ZapA is a bacterial cell division protein that associates with FtsZ, and the target here was a ZapA sequence from Pseudomonadota, possibly a single domain. Its binding site consisted of an exposed strand near the amino terminus and an adjoining helical surface bearing both nonpolar and charged side chains.

Target sequence: MSRKNLTVKFAGTEYECANEQEYNDLVLCVSRAENTLRDQALTSVEANDNIKEHHKEGAYMKQSMLLTSNPETMMPAVETEYVSLLREREQLRKQAEYGNELSDDNERTRDEGMSMA

Starting minibinder of 72 residues: QSSVYDYDGYLREKARIVELIVEAGEEGDEELLELVKEEKRKPVESPESRERQMRKLRAIAKEIEARRARRR

The two are predicted to dock like this:
């Protein structure tokens, strides 16, 4: 049973998305993960006083490439962004349901027993 | 119809450009580094932003290659 193929390739992995929303969500998470890792790379370069000014851009770009191409850093970053996206979406649902709370009783997103009561 | 978002392909293209930028920094080409500094530290917040940044990086790479050709 084939549907249209919605593939996201990152960190040496291919993910086949079930629908356009999942595809768009994952693409967004990959972009946000890249941002997070680029920010880590920038922080590392700025913290290293031994890097001369004319080497800083190269060092930053190399470190960014290292972090975004490595599954050990990129996969957790994408997962973190996906969890954050789900939490943001849940927060918006709760706000929209503020006057309707009794009709919604089921599912909370639970990635990890995320109880914060 | 198929849609493929190939982030790893983007990284392979970017790696070639990053190599050129690193070499320019090792050569101490301050004029090229200033150009690079202005254009690539902005966050990538969307696929459109990444594509825009990639176009600018390609233009910088062409400038690096052109300046090296003039020096020969």
């Amino acid at each position: 049973m084939s549907r249209k193929n919605l593939t996201v390739k990152f960190a040496g992995t291919e993910y086949e998305c079930a629908n356009e929303q999942e595809y768009n969500d994952l693409v967004l998470c990959v972009s946000r993960a890249e941002n997070t890792l680029r920010d880590q790379a920038l922080t590392s370069v700025e913290a290293n006083d031994n890097i001369k000014e004319h080497h800083k851009e190269g060092a930053y770009m190399k470190q960014s490439m290292l972090l975004t191409s490595n599954p050990e850093t990129m996969m957790p970053a994408v997962e973190t962004e996906y969890v954050s996206l789900l939490r943001e979406r849940e927060q918006l649902r709760k706000q929209a349901e503020y006057g309707n709370e009794l009709s919604d009783d089921n599912e909370r997103t639970r990635d990890e027993g995320m109880s914060m009561a | 119809q198929s849609s493929v978002y190939d982030y790893d392909g983007y990284l392979r293209e970017k790696a070639r450009i990053v190599e050129l930028i690193v070499e320019a920094g090792e050569e101490g080409d301050e004029e090229l580094l200033e150009l690079v500094k202005e254009e690539k530290r902005k966050p990538v917040e969307s696929p459109e932003s990444r594509e825009r940044q990639m176009r600018k990086l390609r233009a910088i790479a062409k400038e690096i290659e052109a300046r090296r050709a003039r020096r020969r």

All structures and binding outcomes described here were computed, and none was measured. In the starting model, a short binder strand paired with the backbone of target Asn5, Thr7 and Lys9, while the binder's three helices and a loop met the target's helices. Each design was made from the current lead, initially the starting minibinder, and compared with it.

The first replacement, p.Lys14Glu, lay in the binder's first helix, where the lysine formed a salt bridge with target Glu34 and rested against target Met65. This variant was predicted to be a stronger binder than the starting design, and it became the current lead. The new glutamate sat near the like charge of target Glu34, so its own contacts did not explain the gain. Small adjustments elsewhere, including a hydrogen bond from the backbone of binder Val44 to target Ser31, may have contributed.

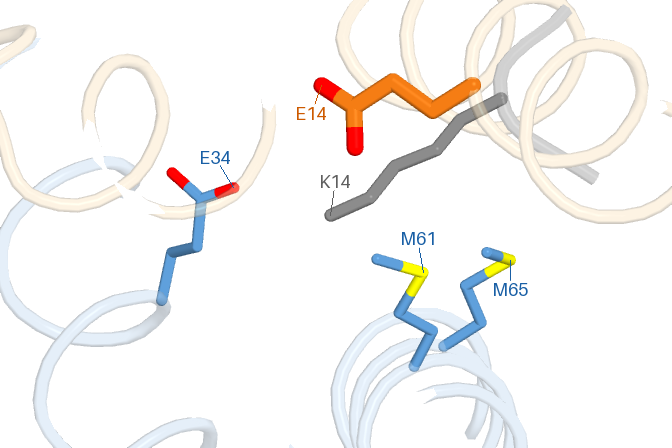
The p.Lys14Glu replacement, with the old side chain in gray, the new one in orange, and target Glu34, Met61 and Met65 in blue. The close-ups each come from a single predicted structure, whose polar contacts are dashed; the text follows the consensus of the predictions, so the two can differ.

In the binder's second helix, p.Glu34Lys reversed the charge of a residue that had no lasting contact with the target. Compared with the current lead, it produced equivalent predicted binding and was not retained. The lysine found no steady partner either, which probably explained why either charge was acceptable.

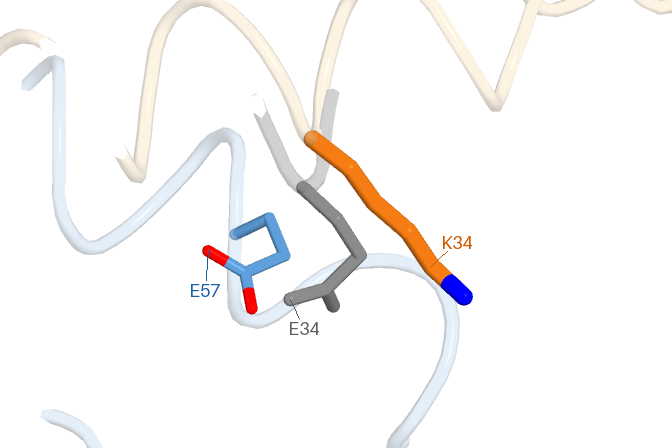
The binder's p.Glu34Lys replacement, shown with target Glu57.

The replacement p.Ser3Asp altered a strand residue that paired with the backbone of target Asn5 and Thr7 and lay against target Tyr23. In the model, the variant seemed to bind about as strongly as the current lead, which stayed in place. Aspartate preserved these contacts and also touched target Leu6. Because strand pairing uses main-chain atoms, the choice between these small polar side chains may have mattered little.

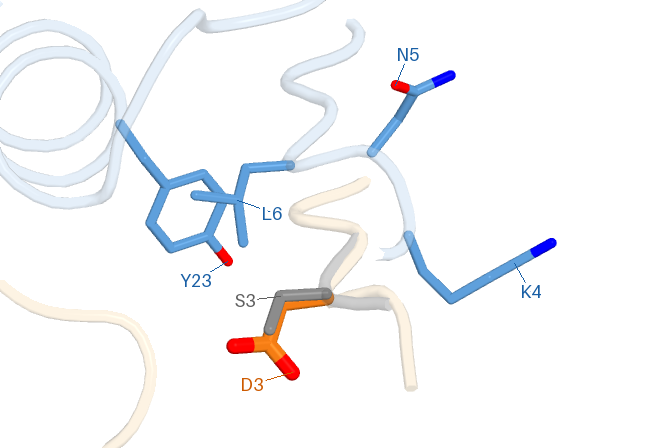
The p.Ser3Asp replacement beside target Lys4, Asn5, Leu6 and Tyr23.

At the end of the binder strand, p.Asp6Ile replaced an aspartate that lay against target Lys9. The binding computed for this variant was far weaker than that of the current lead, and it was set aside. It could not be placed reliably on the target, so no new contacts could be assigned. The aspartate may have complemented the lysine's charge or stabilized the start of the following helix, as aspartates often do.

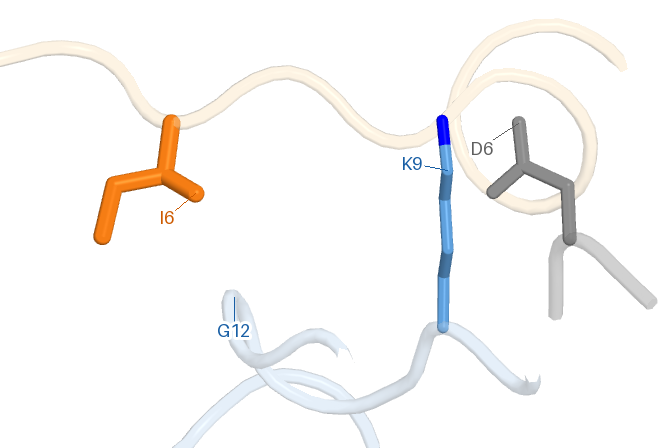
The p.Asp6Ile variant laid onto the current lead's pose, with target Lys9 and Gly12.

In the first helix, p.Val18Trp enlarged a side chain that touched target Met61 and Met65. When it was introduced, the predicted strength of the complex was essentially unchanged, and valine was kept. Tryptophan maintained both contacts and extended to target Glu57 and Gly58, while binder Gln1 lost its backbone pairing with target Asn5. The site apparently had room for a large ring but offered no net reward for it.

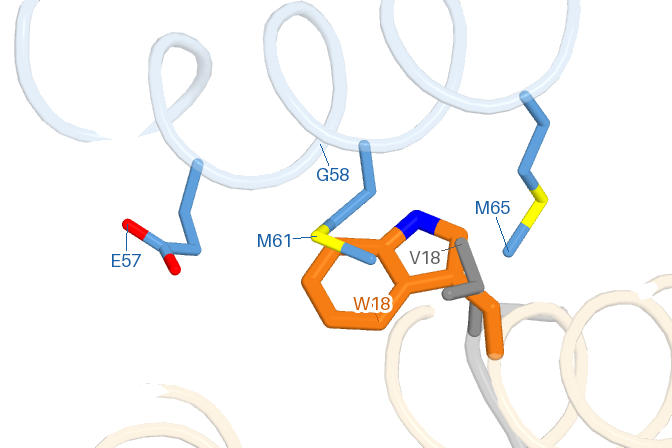
The p.Val18Trp replacement with target Glu57, Gly58, Met61 and Met65.

The next design carried p.Lys37Pro in the second helix, where the lysine leaned on target Glu57. This variant was predicted to be a weaker binder than the current lead and was dropped. Proline made no persistent contact with the target. It also lacks the backbone amide hydrogen used in helical hydrogen bonding, so a disturbed helix may have compounded the loss of a positive charge near an acidic residue.

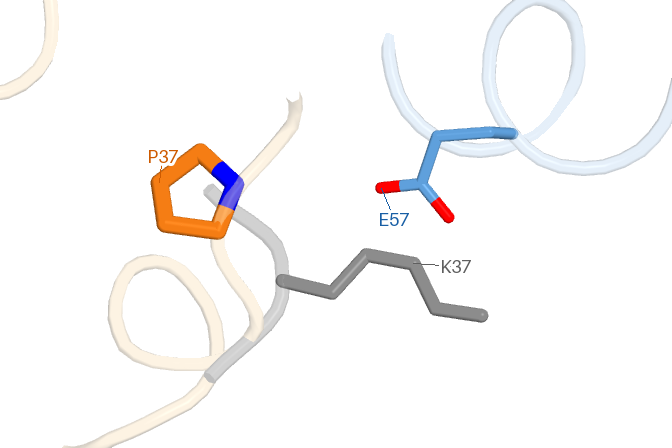
The p.Lys37Pro replacement, shown with target Glu57.

With p.Asp6Ala, a methyl group took the place of the acidic side chain next to target Lys9. Compared with the current lead, it produced much looser predicted binding and was discarded. No dependable binding geometry emerged. Since small alanine fared as poorly as isoleucine, loss of the aspartate was a likelier cause than crowding.

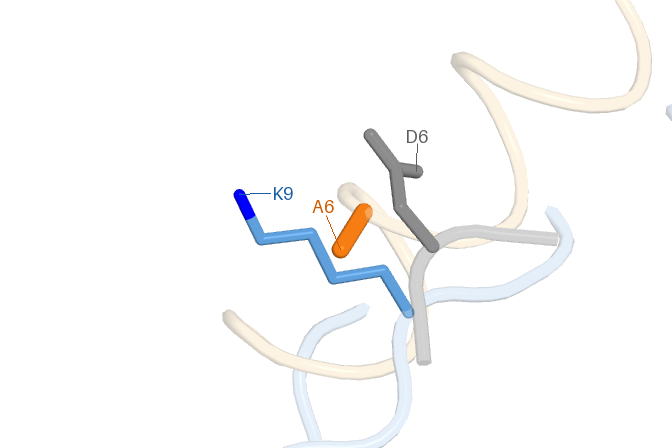
The p.Asp6Ala variant superimposed on the current lead's pose, with target Lys9.

The replacement p.Asp6Phe put an aromatic ring at the same position, where aspartate met target Lys9. The modelled variant seemed to bind far less strongly than the current lead and was not kept. Its position on the target was uncertain. A larger nonpolar surface apparently could not substitute for the carboxylate.

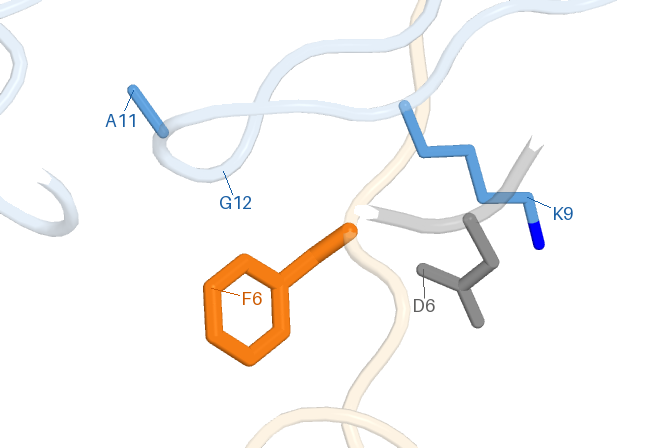
The p.Asp6Phe variant laid onto the current lead's pose, with target Lys9, Ala11 and Gly12.

One residue earlier in the strand, p.Tyr5Met replaced a tyrosine that paired with the backbone of target Thr7 and Lys9 and contacted target Val8, Tyr23 and Val27. The binding computed for this variant was stronger than that of the current lead, and the replacement was carried forward with p.Lys14Glu. Methionine kept the strand pairing and still touched target Tyr23 and Val27. Meanwhile, binder Tyr7 gained contact with target Val8 and hydrogen bonds to target Ser31 and the backbone of target Val27. The slimmer, flexible methionine may have allowed this nearby ring to settle more favorably.

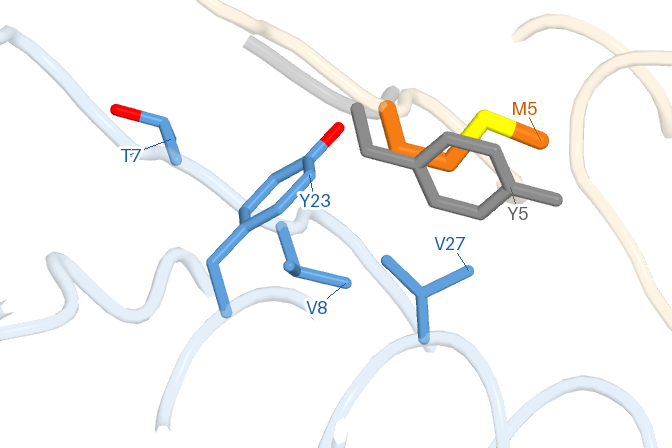
The p.Tyr5Met replacement among target Thr7, Val8, Tyr23 and Val27.

In the loop after the second helix, p.Lys42Met changed a lysine with no regular partner on the target. When it was introduced, the complex was predicted to be far weaker, so lysine stayed. Methionine only grazed target Asn35 and Arg38, and the backbone of binder Val44 exchanged its hydrogen bond to target Asn35 for one to target Ser31. The loop may have been repositioned, although these modest changes did not fully explain so large a loss.

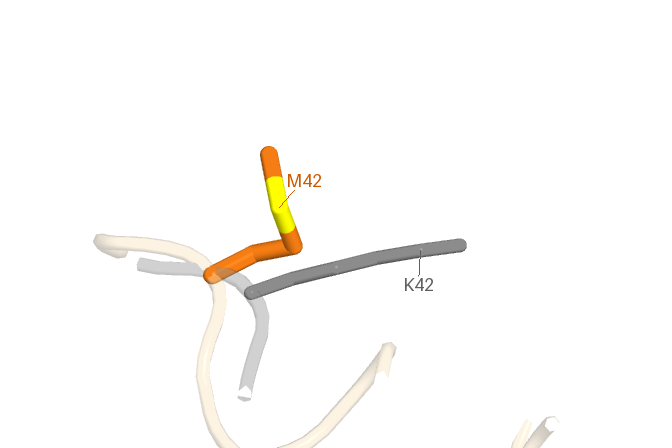
The p.Lys42Met replacement, with no target residue near enough to be drawn.

The replacement p.Leu33Gly removed a side chain in the second helix that lightly brushed target His54 and Glu57. This variant was predicted to be a much weaker binder than the current lead and was set aside. The model gave no trustworthy arrangement of the complex. Given how little contact leucine had made, glycine's tendency to destabilize helices was a plausible cause.

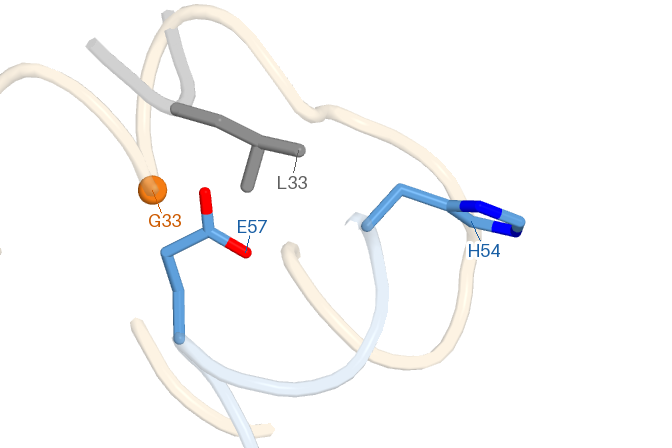
The p.Leu33Gly replacement with target His54 and Glu57.

At the start of the first helix, p.Tyr7Trp replaced a tyrosine nestled against target Val8, Phe10, Val30 and Glu34. That tyrosine also paired with the backbone of target Lys9 and formed hydrogen bonds to target Ser31 and the backbone of target Val27. Compared with the current lead, the replacement produced far looser predicted binding and was not retained. Tryptophan kept the backbone pairing, lay on much the same surface and formed a hydrogen bond to target Glu34, but it lost the contact with target Val8 and the bonds to target Val27 and Ser31. The size of the tyrosine ring and the placement of its hydroxyl probably suited this pocket better.

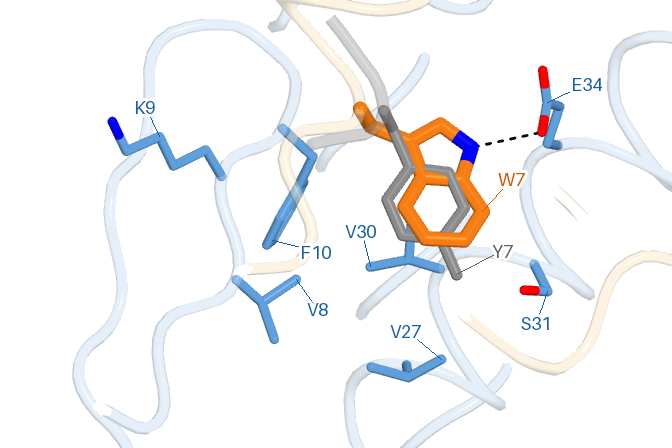
The p.Tyr7Trp replacement among target Val8, Lys9, Phe10, Val27, Val30, Ser31 and Glu34.

The replacement p.Asp6Ile then recurred in the binder carrying Met5, where the aspartate still rested on target Lys9. In the calculation, this variant seemed to bind far less strongly than the current lead, and it was discarded. Again it had no reliable placement, suggesting that the neighboring methionine had not relieved the dependence on aspartate.

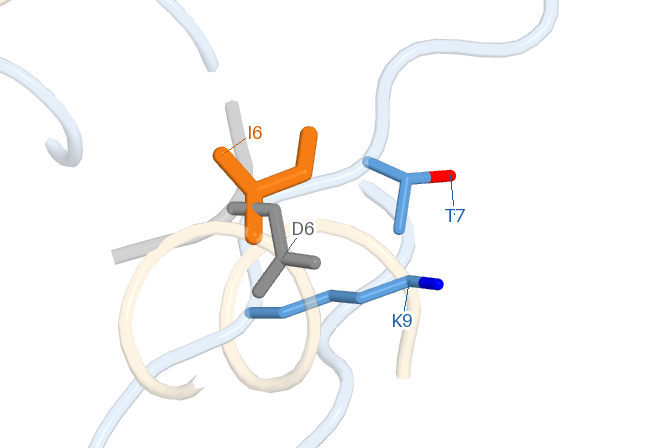
The p.Asp6Ile variant superimposed on the current lead's pose, with target Thr7 and Lys9.

With p.Asp6Tyr, the aspartate beside target Lys9 gave way to a ring bearing a hydroxyl group. The binding computed for this design was far weaker than that of the current lead, which was kept. Its contacts could not be established with confidence. A neutral hydroxyl on a large ring apparently supplied neither the charge nor the compact hydrogen-bonding geometry of aspartate.

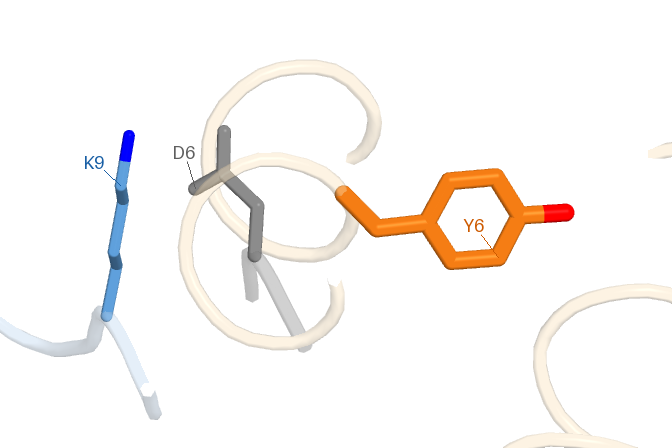
The p.Asp6Tyr variant laid onto the current lead's pose, with target Lys9.

Near the end of the second helix, p.Lys40Arg replaced a lysine that lay against target Tyr60 and Met61 and made a backbone hydrogen bond to that tyrosine. When it was introduced, the complex was predicted to be tighter, and this design became the current lead. Arginine preserved those contacts and added a salt bridge to target Glu57, although it also approached the like charge of target Arg38. Its long side chain and broad guanidinium group probably let it reach the glutamate while staying against the nonpolar surface.

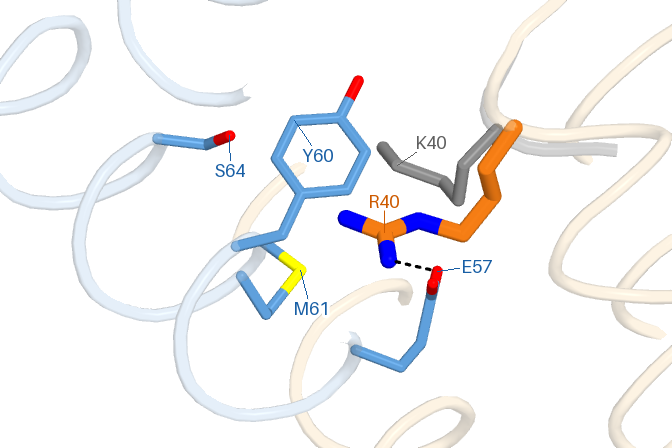
The p.Lys40Arg replacement with target Glu57, Tyr60, Met61 and Ser64.

The replacement p.Arg40Asn exchanged that arginine, with its contacts to target Glu57, Tyr60 and Met61, for a short neutral amide. This variant was predicted to be a far weaker binder than the current lead, so arginine remained. Asparagine still touched target Tyr60 and Met61, but offered target Glu57 a hydrogen bond in place of the salt bridge. The binder also shifted, and its Ser3 lost the pairing with target Asn5 and Thr7. A long, positive side chain at position 40 thus appeared to help hold the whole binder in register.

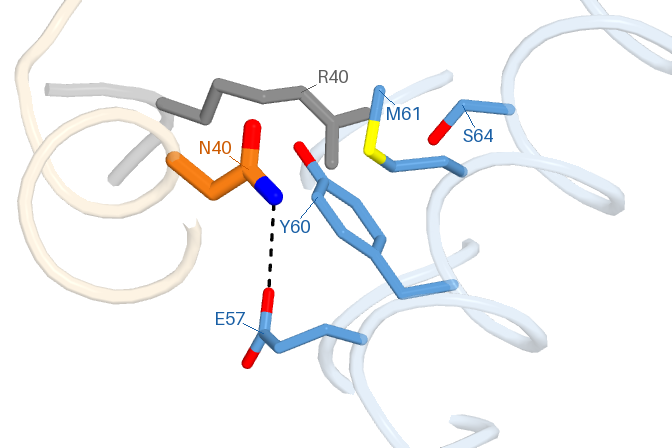
The p.Arg40Asn replacement with target Glu57, Tyr60, Met61 and Ser64.

Just before the third helix, p.Ser46Arg altered a loop serine in marginal contact with target Leu28 and Ser31. Compared with the current lead, it produced much looser predicted binding and was dropped. No well-defined complex was obtained, so contacts offered no explanation. Arginine may have been too large for the space, or the serine may have capped the helix that followed it.

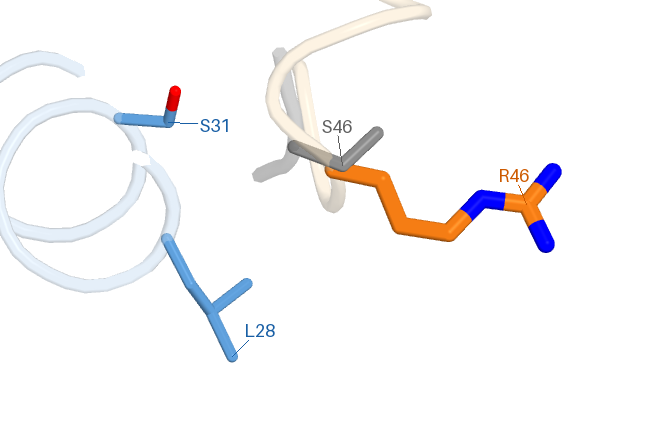
The p.Ser46Arg variant superimposed on the current lead's pose, with target Leu28 and Ser31.

At the start of the third helix, p.Pro47Phe replaced a proline that sat against target Val27. The modelled variant seemed to bind about as strongly as the current lead, and proline was kept. Phenylalanine merely skimmed target Val27, while binder Met5 took over the contact with target Val8 from binder Tyr7. The larger ring apparently found little additional surface to cover.

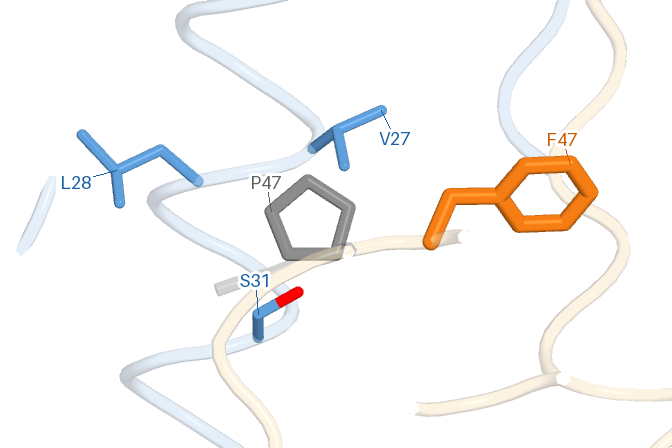
The p.Pro47Phe replacement with target Val27, Leu28 and Ser31.

In the second helix, p.Leu33Val shortened a leucine that now rested on target Glu57. The binding computed for this variant was on par with that of the current lead, which was unchanged. Valine made only glancing contact with target Glu57. Taken with the glycine result, this suggested that having a side chain to support the helix mattered more than its exact contact with the target.

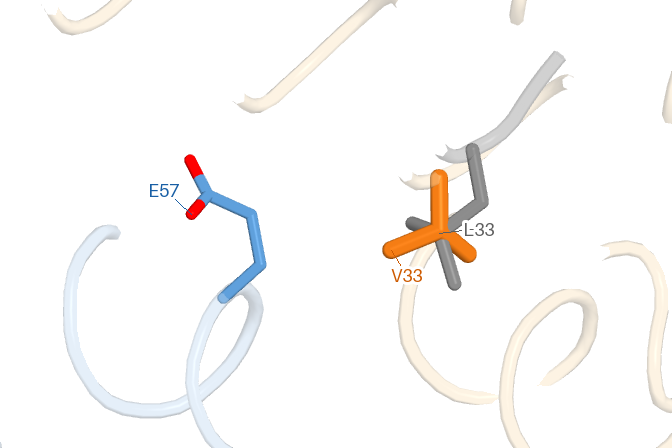
The p.Leu33Val replacement, shown with target Glu57.

The best design overall was p.Tyr5Met + p.Lys14Glu + p.Lys40Arg. Its predicted binding was far stronger than that of the starting minibinder, and its interface was modelled with confidence.

Final sequence: QSSVMDYDGYLREEARIVELIVEAGEEGDEELLELVKEERRKPVESPESRERQMRKLRAIAKEIEARRARRR

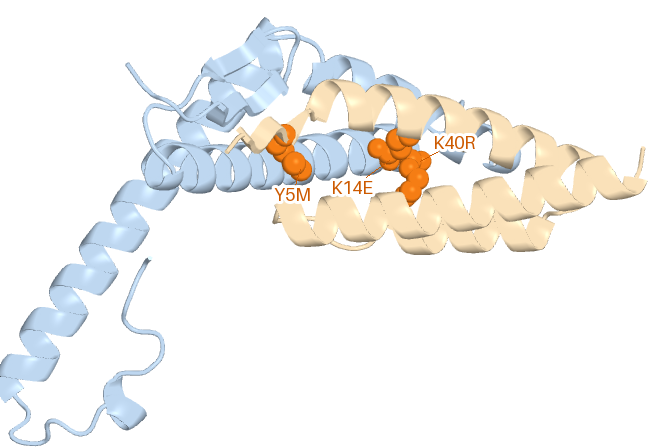
The whole final complex, with the target in pale blue, the binder in pale orange, and the side chains of p.Tyr5Met + p.Lys14Glu + p.Lys40Arg as orange spheres.

Taken together, the predictions favored a binder whose residues 3, 5 and 7 paired with the backbone of the target strand from Asn5 to Lys9. Within that binder segment, they favored flexible, nonpolar methionine at position 5 against target Val27, aspartate at position 6 beside target Lys9, and tyrosine at position 7, with its ring on target Phe10 and Val30 and a hydrogen bond to target Ser31. On the helical surface, they favored arginine at binder position 40, spanning target Glu57, Tyr60 and Met61. Glutamate was preferred to lysine at binder position 14 and formed a salt bridge with target Arg38 in the final model, although that contact was not evident when it was introduced.

Binder positions 3, 18, 34 and 47 tolerated the replacements tried, as position 33 tolerated valine, but added bulk alone brought no predicted gain. The predictions argued against nonpolar or aromatic residues at binder position 6, tryptophan at 7, a short neutral residue at 40, and glycine at 33 or proline at 37 within the second helix. They also favored keeping binder Lys42 and Ser46 over methionine and arginine, respectively, even though these loop residues made little direct contact with the target.